Designing a minibinder for a YbgC/FadM family thioesterase

The target is a bacterial YbgC/FadM family acyl-CoA thioesterase.

Target sequence: MPEKKKTLVKVRNHHIDAYGHVNNAQYLTYLEDARTDFFEELGYSLARLADRRIQVHLTEVTLQYRRPAQLMDILEIYGWFIEIDKRKATWQHEIYNKETGKLIVTGTATGMFLENGKLSTVPSDIREAMMTIYIPNGKKPA

Starting binder sequence: SESLSAAIVRALARALEQYERENGGPLRISEDADDDDGVVTVRFLIFPADEFPPPDTSPSSRTYVFEFDGLVFVIVLRVN

The two are predicted to dock like this:
Amino acid sequence: MPEKKKTLVKVRNHHIDAYGHVNNAQYLTYLEDARTDFFEELGYSLARLADRRIQVHLTEVTLQYRRPAQLMDILEIYGWFIEIDKRKATWQHEIYNKETGKLIVTGTATGMFLENGKLSTVPSDIREAMMTIYIPNGKKPA
Amino acid sequence: SESLSAAIVRALARALEQYERENGGPLRISEDADDDDGVVTVRFLIFPADEFPPPDTSPSSRTYVFEFDGLVFVIVLRVN
Repeated sequence: MPEKKKTLVKVRNHHIDAYGHVNNAQYLTYLEDARTDFFEELGYSLARLADRRIQVHLTEVTLQYRRPAQLMDILEIYGWFIEIDKRKATWQHEIYNKETGKLIVTGTATGMFLENGKLSTVPSDIREAMMTIYIPNGKKPA
Repeated sequence: SESLSAAIVRALARALEQYERENGGPLRISEDADDDDGVVTVRFLIFPADEFPPPDTSPSSRTYVFEFDGLVFVIVLRVN
């Protein structure tokens, strides 16, 4: 898949609900951690964003739960942008079970950019980096 | 401010707990949902407390509203 970021997460004991599956709210934490990793890979660590007084404020998250995950599963978590607007951007995410290849969760996350606590445009250097993993309404093969 | 991510997770967890109380059981995901039937969709909206959107009126959805630290969290849960 061209221009998608990927990271791996192992399901741990404290992620599991009473039914032996990953708690549905836990996927939000997996995805937040993945987005942090992907931004760091693009050159924008949390520390670097903080130094520039840039924040990204989530305004909408969607999740679609297709299959549960279980203790010690290894999850492949993907992320790429499907929208990059003047002041906001939207991630698309997919989570697969690494061993079975089956889709566990899909979702989106929309964030607004803030500078010094006020709504701002997406800074041009950050937009340029985000464009390297932008896949608009069609997918191109690698 | 530094706990926004944790607040988002807690808001969803509280909505799921409320769902369990209302329906006598947890939200379950089918282990063999290879089609779109039984797919659970969650939409989570976050906005300042002085902006309160109307609830989703879809017959197949439920809306849970929570307020934390001047933010309103609206969770719309739908089971196909």

All structures and binding outcomes here are computed predictions, not measurements.

What does I8L+I46Y+L71I do to the starting binder? By the model, this mutant is about as likely to bind, so the start remains the running best. Binder position 8, in the helix, still rests against target L58, and position 46, in the first strand, keeps its backbone hydrogen bond with target T59. Position 71 loses only a faint touch on target H57. The main contacts survive, which may explain the tie.

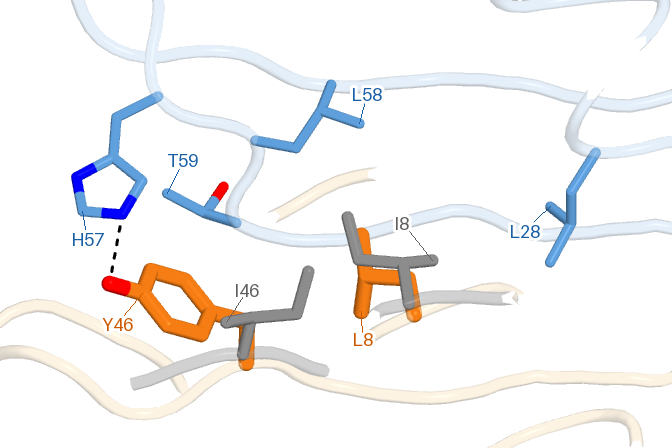
I46Y and I8L near target L28, H57, L58 and T59, with old side chains gray, new ones orange and target residues blue. Dashes in these pictures mark polar contacts in a single prediction; some don't hold up in repeat predictions, and the text doesn't count them.

How does D34E fare on its own? The model makes it less likely to bind, and it is dropped. This binder loop residue keeps its charge but grows longer, losing a light contact with target R67. Binder E31 also loses its hydrogen bond to target H21. Although contacts form elsewhere, the loop seems sensitive to side-chain length.

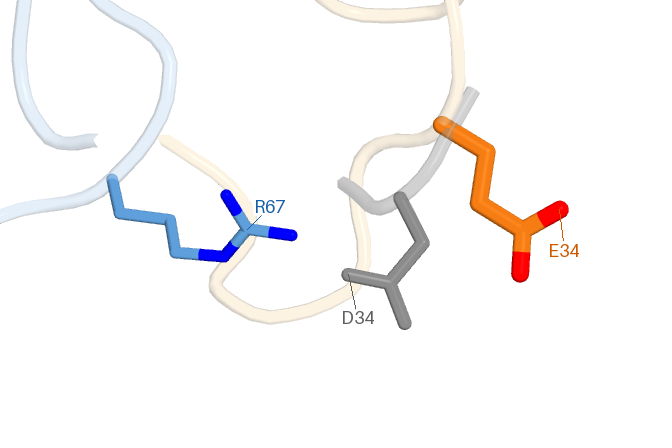
D34E beside target R67.

What happens with L4Q? Predicted binding becomes more likely, and the mutant becomes the running best. In the binder's helix, L4 lies against target H57. Glutamine keeps that contact, reaches target L58 and hydrogen bonds to its backbone. A leucine side chain cannot make such a bond, so the amide is a plausible source of the gain.

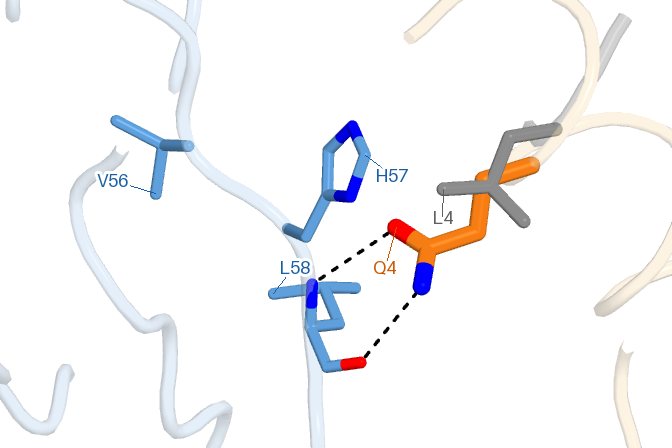
L4Q with target V56, H57 and L58.

With Q4 in place, what comes of E31F+A33V+L45F? This mutant is far less likely to bind, by the model, and is discarded. Beforehand, binder E31 lies against target P68, A33 grazes target R66 and R67, and L45 meets target E60. All three mutations add hydrophobic bulk, but the mutant cannot be placed reliably on the target, so there are no new contacts to explain the loss.

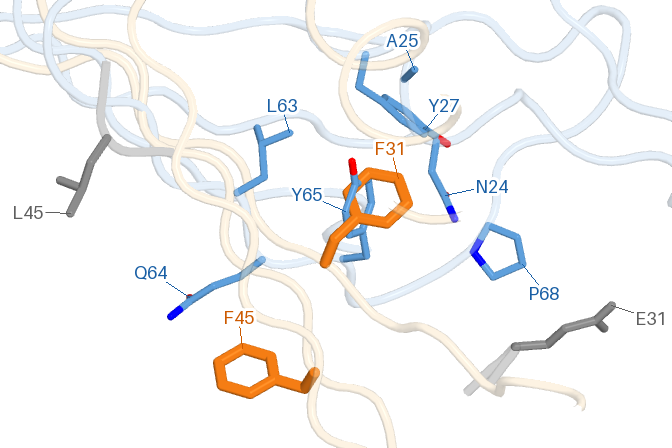
E31F and L45F laid onto the earlier design's pose, near target N24, Y65 and P68.

How about L27Y+V40K+F44Y? The model finds binding far less likely, and the running best stands. Binder L27 only brushes target N24, but V40 and F44 pair their backbones with target Y65 and V61, and F44 also touches target L28. The mutant has no dependable placement. Adding charge and polarity to these hydrophobic strand positions may be costly, though no mutation is tested separately.

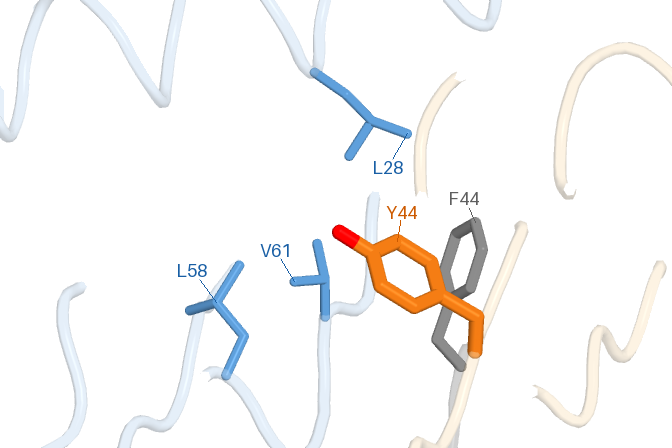
F44Y among target L28, L58 and V61.

Where does L27S+A33Y+F44R lead? It leaves the binder far less likely to bind, by the model, and is rejected. Again the position of the binder is uncertain. Its loop residues 27 and 33 have only light contacts to lose, so suspicion falls on F44R, which puts a charge where a ring meets target L28 and V61. The loop mutations could also contribute.

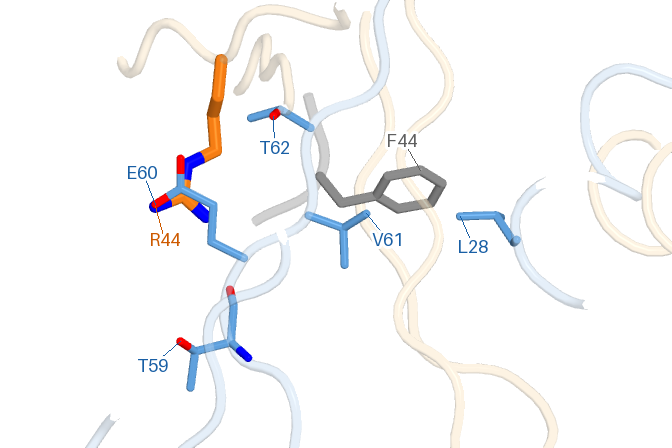
F44R laid onto the earlier design's pose, with target L28 and T59 through T62.

What is the effect of I8L+L16E+S30P? By the model, the mutant is far more likely to bind, and all three mutations join Q4 in the running best. Binder position 8 keeps target L28 and trades target L58 for V61. E16 hydrogen bonds to target N24, a polar residue that leucine merely leans on. P30 settles against target Y65 and R66, where serine makes only glancing contact, and may stiffen the binder's loop. The credit cannot be divided among them.

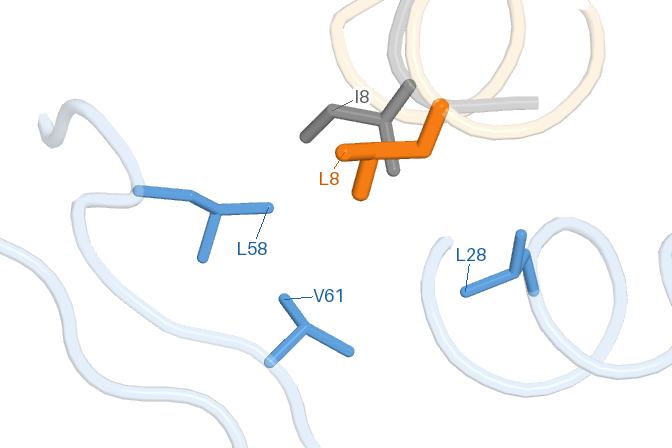
I8L with target L28, L58 and V61.

How does the binder respond to S5R+L12I+D35E? Its predicted chance of binding falls sharply, so none is kept. Binder R5 replaces serine's hydrogen bonds to target E32 with a salt bridge, and position 12 shifts from target N24 and A25 to A25 and L28. In the loop, E35 loses the backbone hydrogen bond that D35 makes to target R66. A new salt bridge evidently does not guarantee a gain.

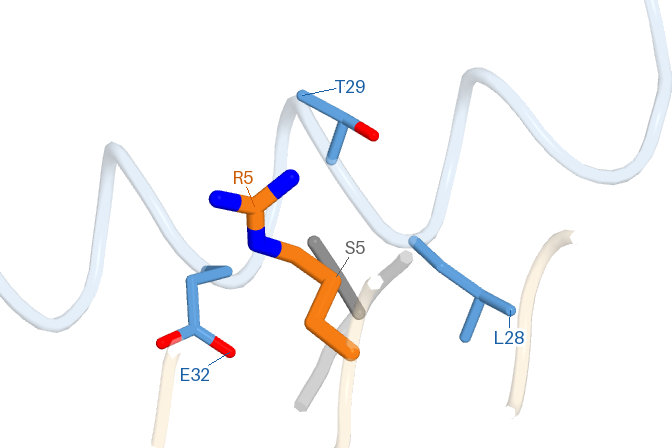
S5R near target L28, T29 and E32.

What follows from E16L+D34Y+R43K? The model rates this mutant less likely to bind, and it is set aside. Binder K43 preserves the salt bridge with target E60. However, L16 gives up the hydrogen bond to target N24, and Y34 loses both a backbone hydrogen bond to target R66 and a salt bridge with target R67. Those polar losses are the likelier cause.

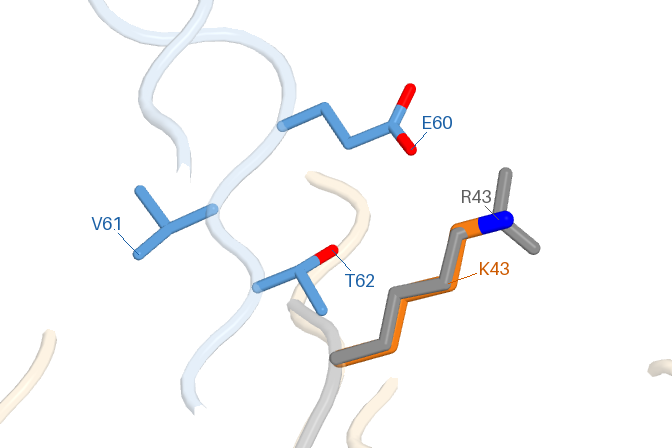
R43K beside target E60, V61 and T62.

Does S5L alone change the prediction? Binding is about as likely as before, by the model, so serine stays. Binder S5 hydrogen bonds to target E32, whereas leucine spreads across target L28, T29 and E32. The broader nonpolar contact may roughly repay the lost bonds.

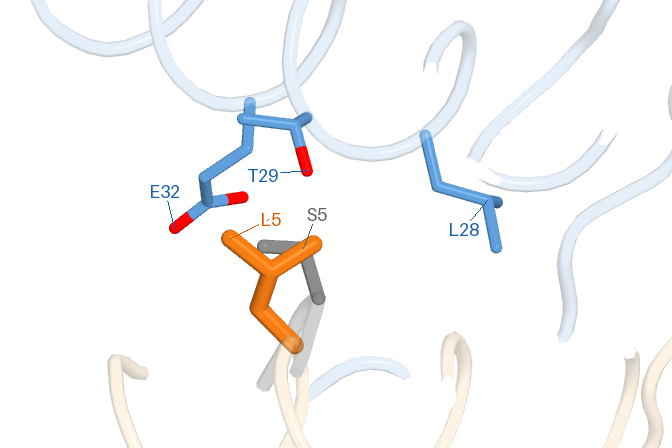
S5L against target L28, T29 and E32.

And what of V40L? The predicted likelihood of binding holds level, and the running best is unchanged. Like valine, binder L40 sits against target Y65 and pairs with its backbone. This strand position appears to accept a somewhat larger hydrophobic side chain without profiting from it.

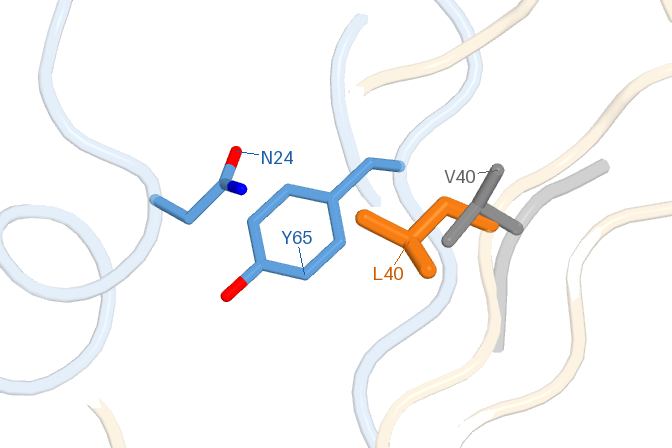
V40L with target N24 and Y65.

How does V9N+V40I+L45F compare? It is less likely to bind, by the model, and is not adopted. Binder I40 and F45 retain the contacts with target Y65 and E60, respectively. In the helix, N9 gains a hydrogen bond to target T29 but loses valine's hydrophobic contact with target L28. That trade may hurt, as may binder P30 coming away from target Y65 and R66.

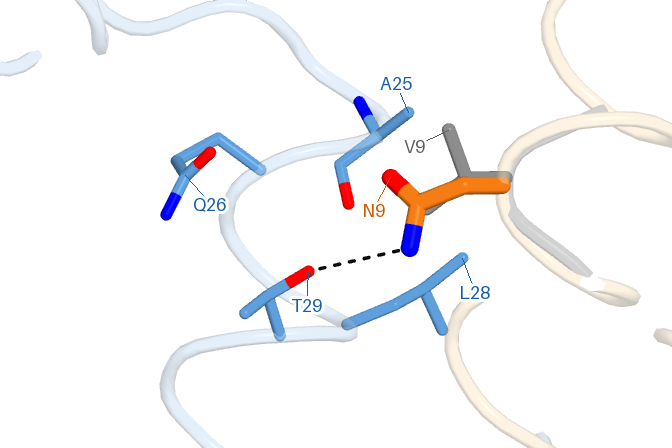
V9N near target A25, Q26, L28 and T29.

What does V9L+A33T+V39G bring? Modelled binding becomes less likely, so the running best holds. Binder L9 covers target A25 and L28 as valine does. T33 loses alanine's backbone pairing with target R66 and bonds to target R67 instead, while G39 has no side chain to lay against target Q64 and R66. A looser hold around R66 is a reasonable explanation.

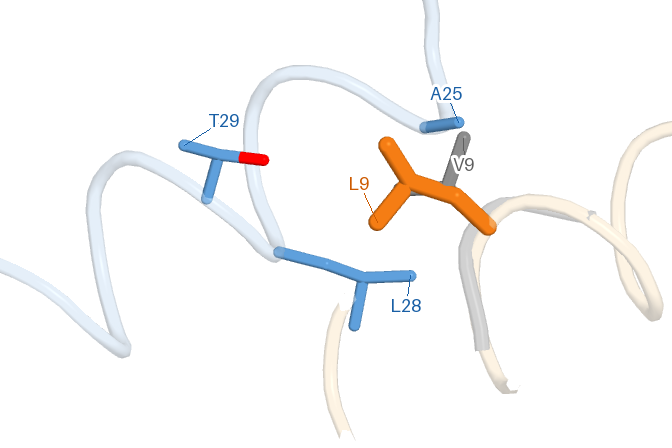
V9L with target A25, L28 and T29.

What happens under L8P+V9E+I29L? The model judges the mutant far less likely to bind, and it is abandoned. Binder P8 loses most of leucine's contact with target L28 and V61, and proline tends to disrupt helices. E9 hydrogen bonds to target T29 but brings a negative charge close to target E32. L29 leaves target Y65 and P68 for R66. Binder Q4 also loses its bonds to the target backbone, suggesting a disturbed helix.

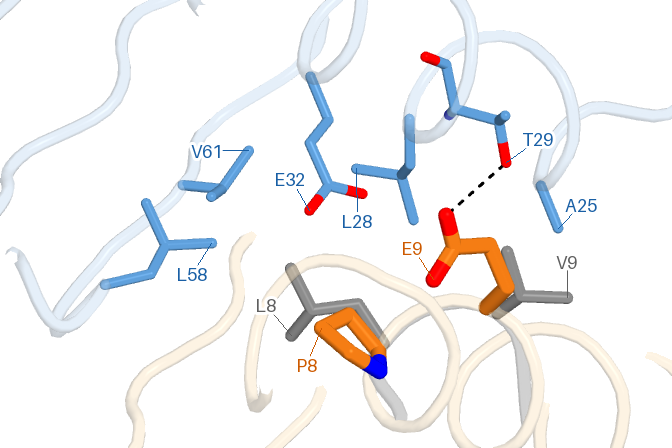
V9E and L8P among target A25, L28, T29, E32, L58 and V61.

How does D35G+P55I+L71F turn out? This mutant is more likely to bind, by the model, and all three mutations carry forward. Binder G35 keeps the backbone hydrogen bond to target R66, position 55 has no lasting target contact before or after, and F71 just grazes target H57. Binder D36 even loses its salt bridge with target R66. The contacts do not explain this gain.

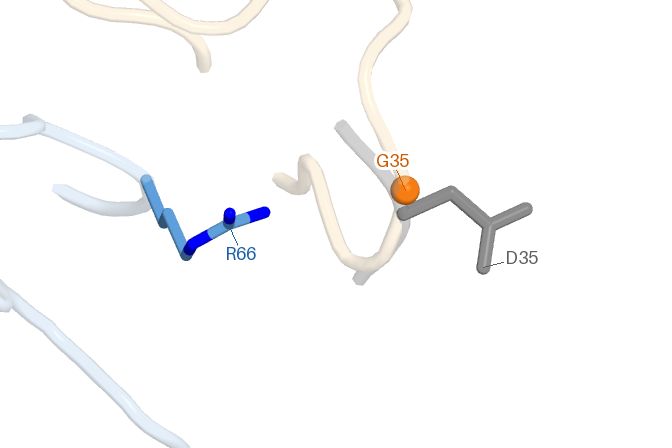
D35G beside target R66.

What about S5L+V9K+R28P? The model sees about the same chance of binding, and the mutant is not retained. Binder L5 again swaps hydrogen bonds to target E32 for broader contact with the target helix. K9 keeps valine's contacts with target A25 and L28 and adds a hydrogen bond to target T29. Position 28 has no steady partner either way. Binder L8 loses target L28 and V61, perhaps offsetting the gains.

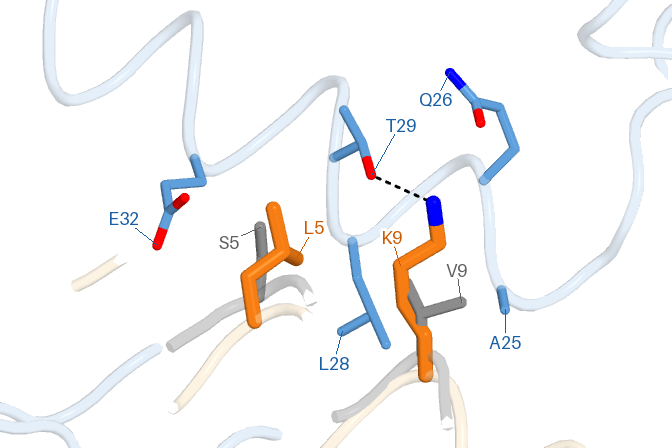
S5L and V9K near target A25, Q26, L28, T29 and E32.

What does A33L do by itself? It makes predicted binding less likely, so alanine stays. Binder L33 still touches target R66, but its backbone pairing with that residue gives way to a bond to target R67, much as with threonine. Binder D34 also loses its salt bridge with target R67. A small side chain probably lets the loop lie in register.

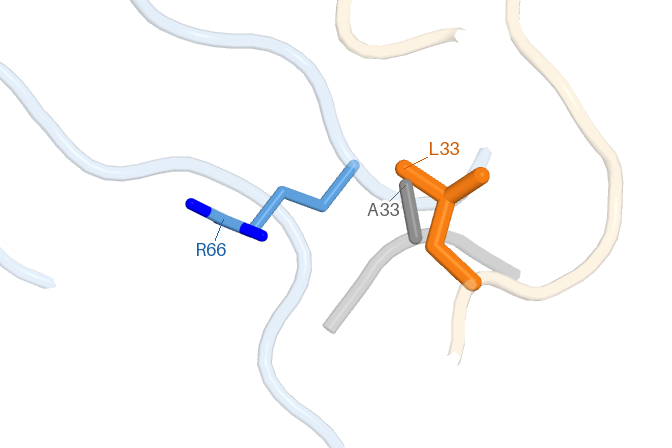
A33L next to target R66.

Where does V9L+L27Y+G35N leave the binder? It is far less likely to bind, by the model, and the mutations are dropped. Binder L9 keeps target A25 and L28, and Y27 turns a faint touch on target N24 into a hydrogen bond. N35, however, loses glycine's backbone bond to target R66. That loss may matter, although V9L and L27Y each appear in another unfavorable mutant too.

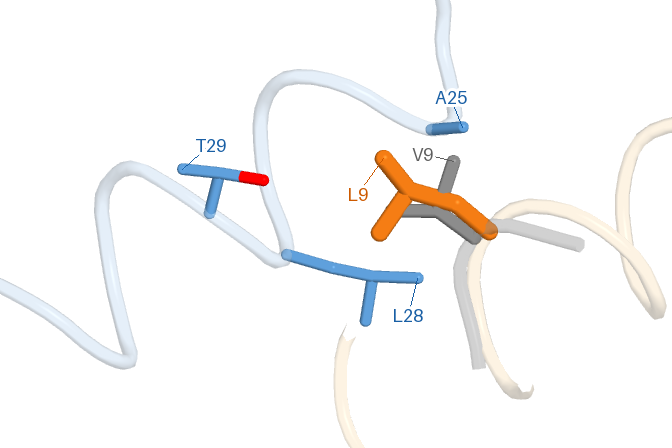
V9L beside target A25, L28 and T29.

What comes of S5L+V9K+D56P? By the model, binding is more likely, and this mutant becomes the running best. Binder L5 trades serine's hydrogen bonds for contact with target L28, T29 and E32, K9 adds its bond to target T29, and F44 now also reaches target L63. Position 56 has no stable target contact as either residue. Since the same helix mutations only tie when combined with R28P, the difference may lie in how each proline shapes the binder's own loops.

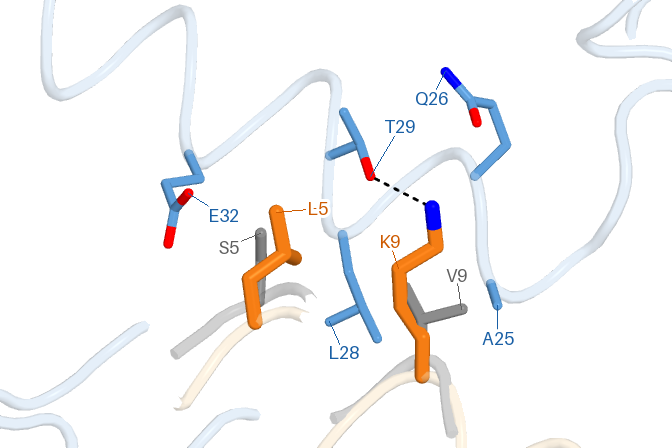
S5L and V9K with target A25, Q26, L28, T29 and E32.

The overall best design carries L4Q+S5L+I8L+V9K+L16E+S30P+D35G+P55I+D56P+L71F. By the model, it is far more likely to bind than the start, and its interface is predicted with confidence.

Final binder sequence: SESQLAALKRALARAEEQYERENGGPLRIPEDADGDDGVVTVRFLIFPADEFPPIPTSPSSRTYVFEFDGFVFVIVLRVN

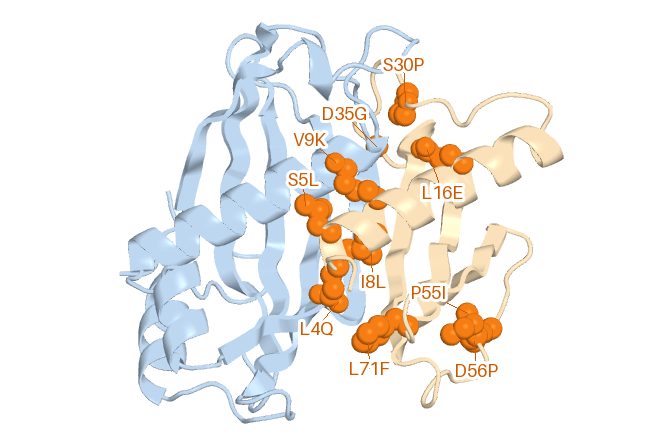
The final complex, with the target pale blue, the binder pale orange and side chains that differ from the start as orange spheres.

Against this target, the predictions favor a binder strand whose positions 40, 42, 44 and 46 are hydrophobic and pair with the backbone of target Y65, L63, V61 and T59, with a positive residue at 43 facing target E60. In the binder's helix, they favor glutamine at 4 for the backbone of target L58 and, on evidence from combined mutations, glutamate at 16 for target N24. Serine or leucine suits position 5, and valine or lysine at 9 covers target A25 and L28. The binder's loop does best holding target Y65 through P68 with I29, P30, a small A33, acidic D32 and D34, and a backbone bond from position 35.

The predictions argue against larger side chains at binder positions 33 and 34. Less certainly, because the mutations come in groups, they also disfavor proline at 8, negative charge at 9, loss of the side chain at 39, and charged or more polar residues at 40 and 44.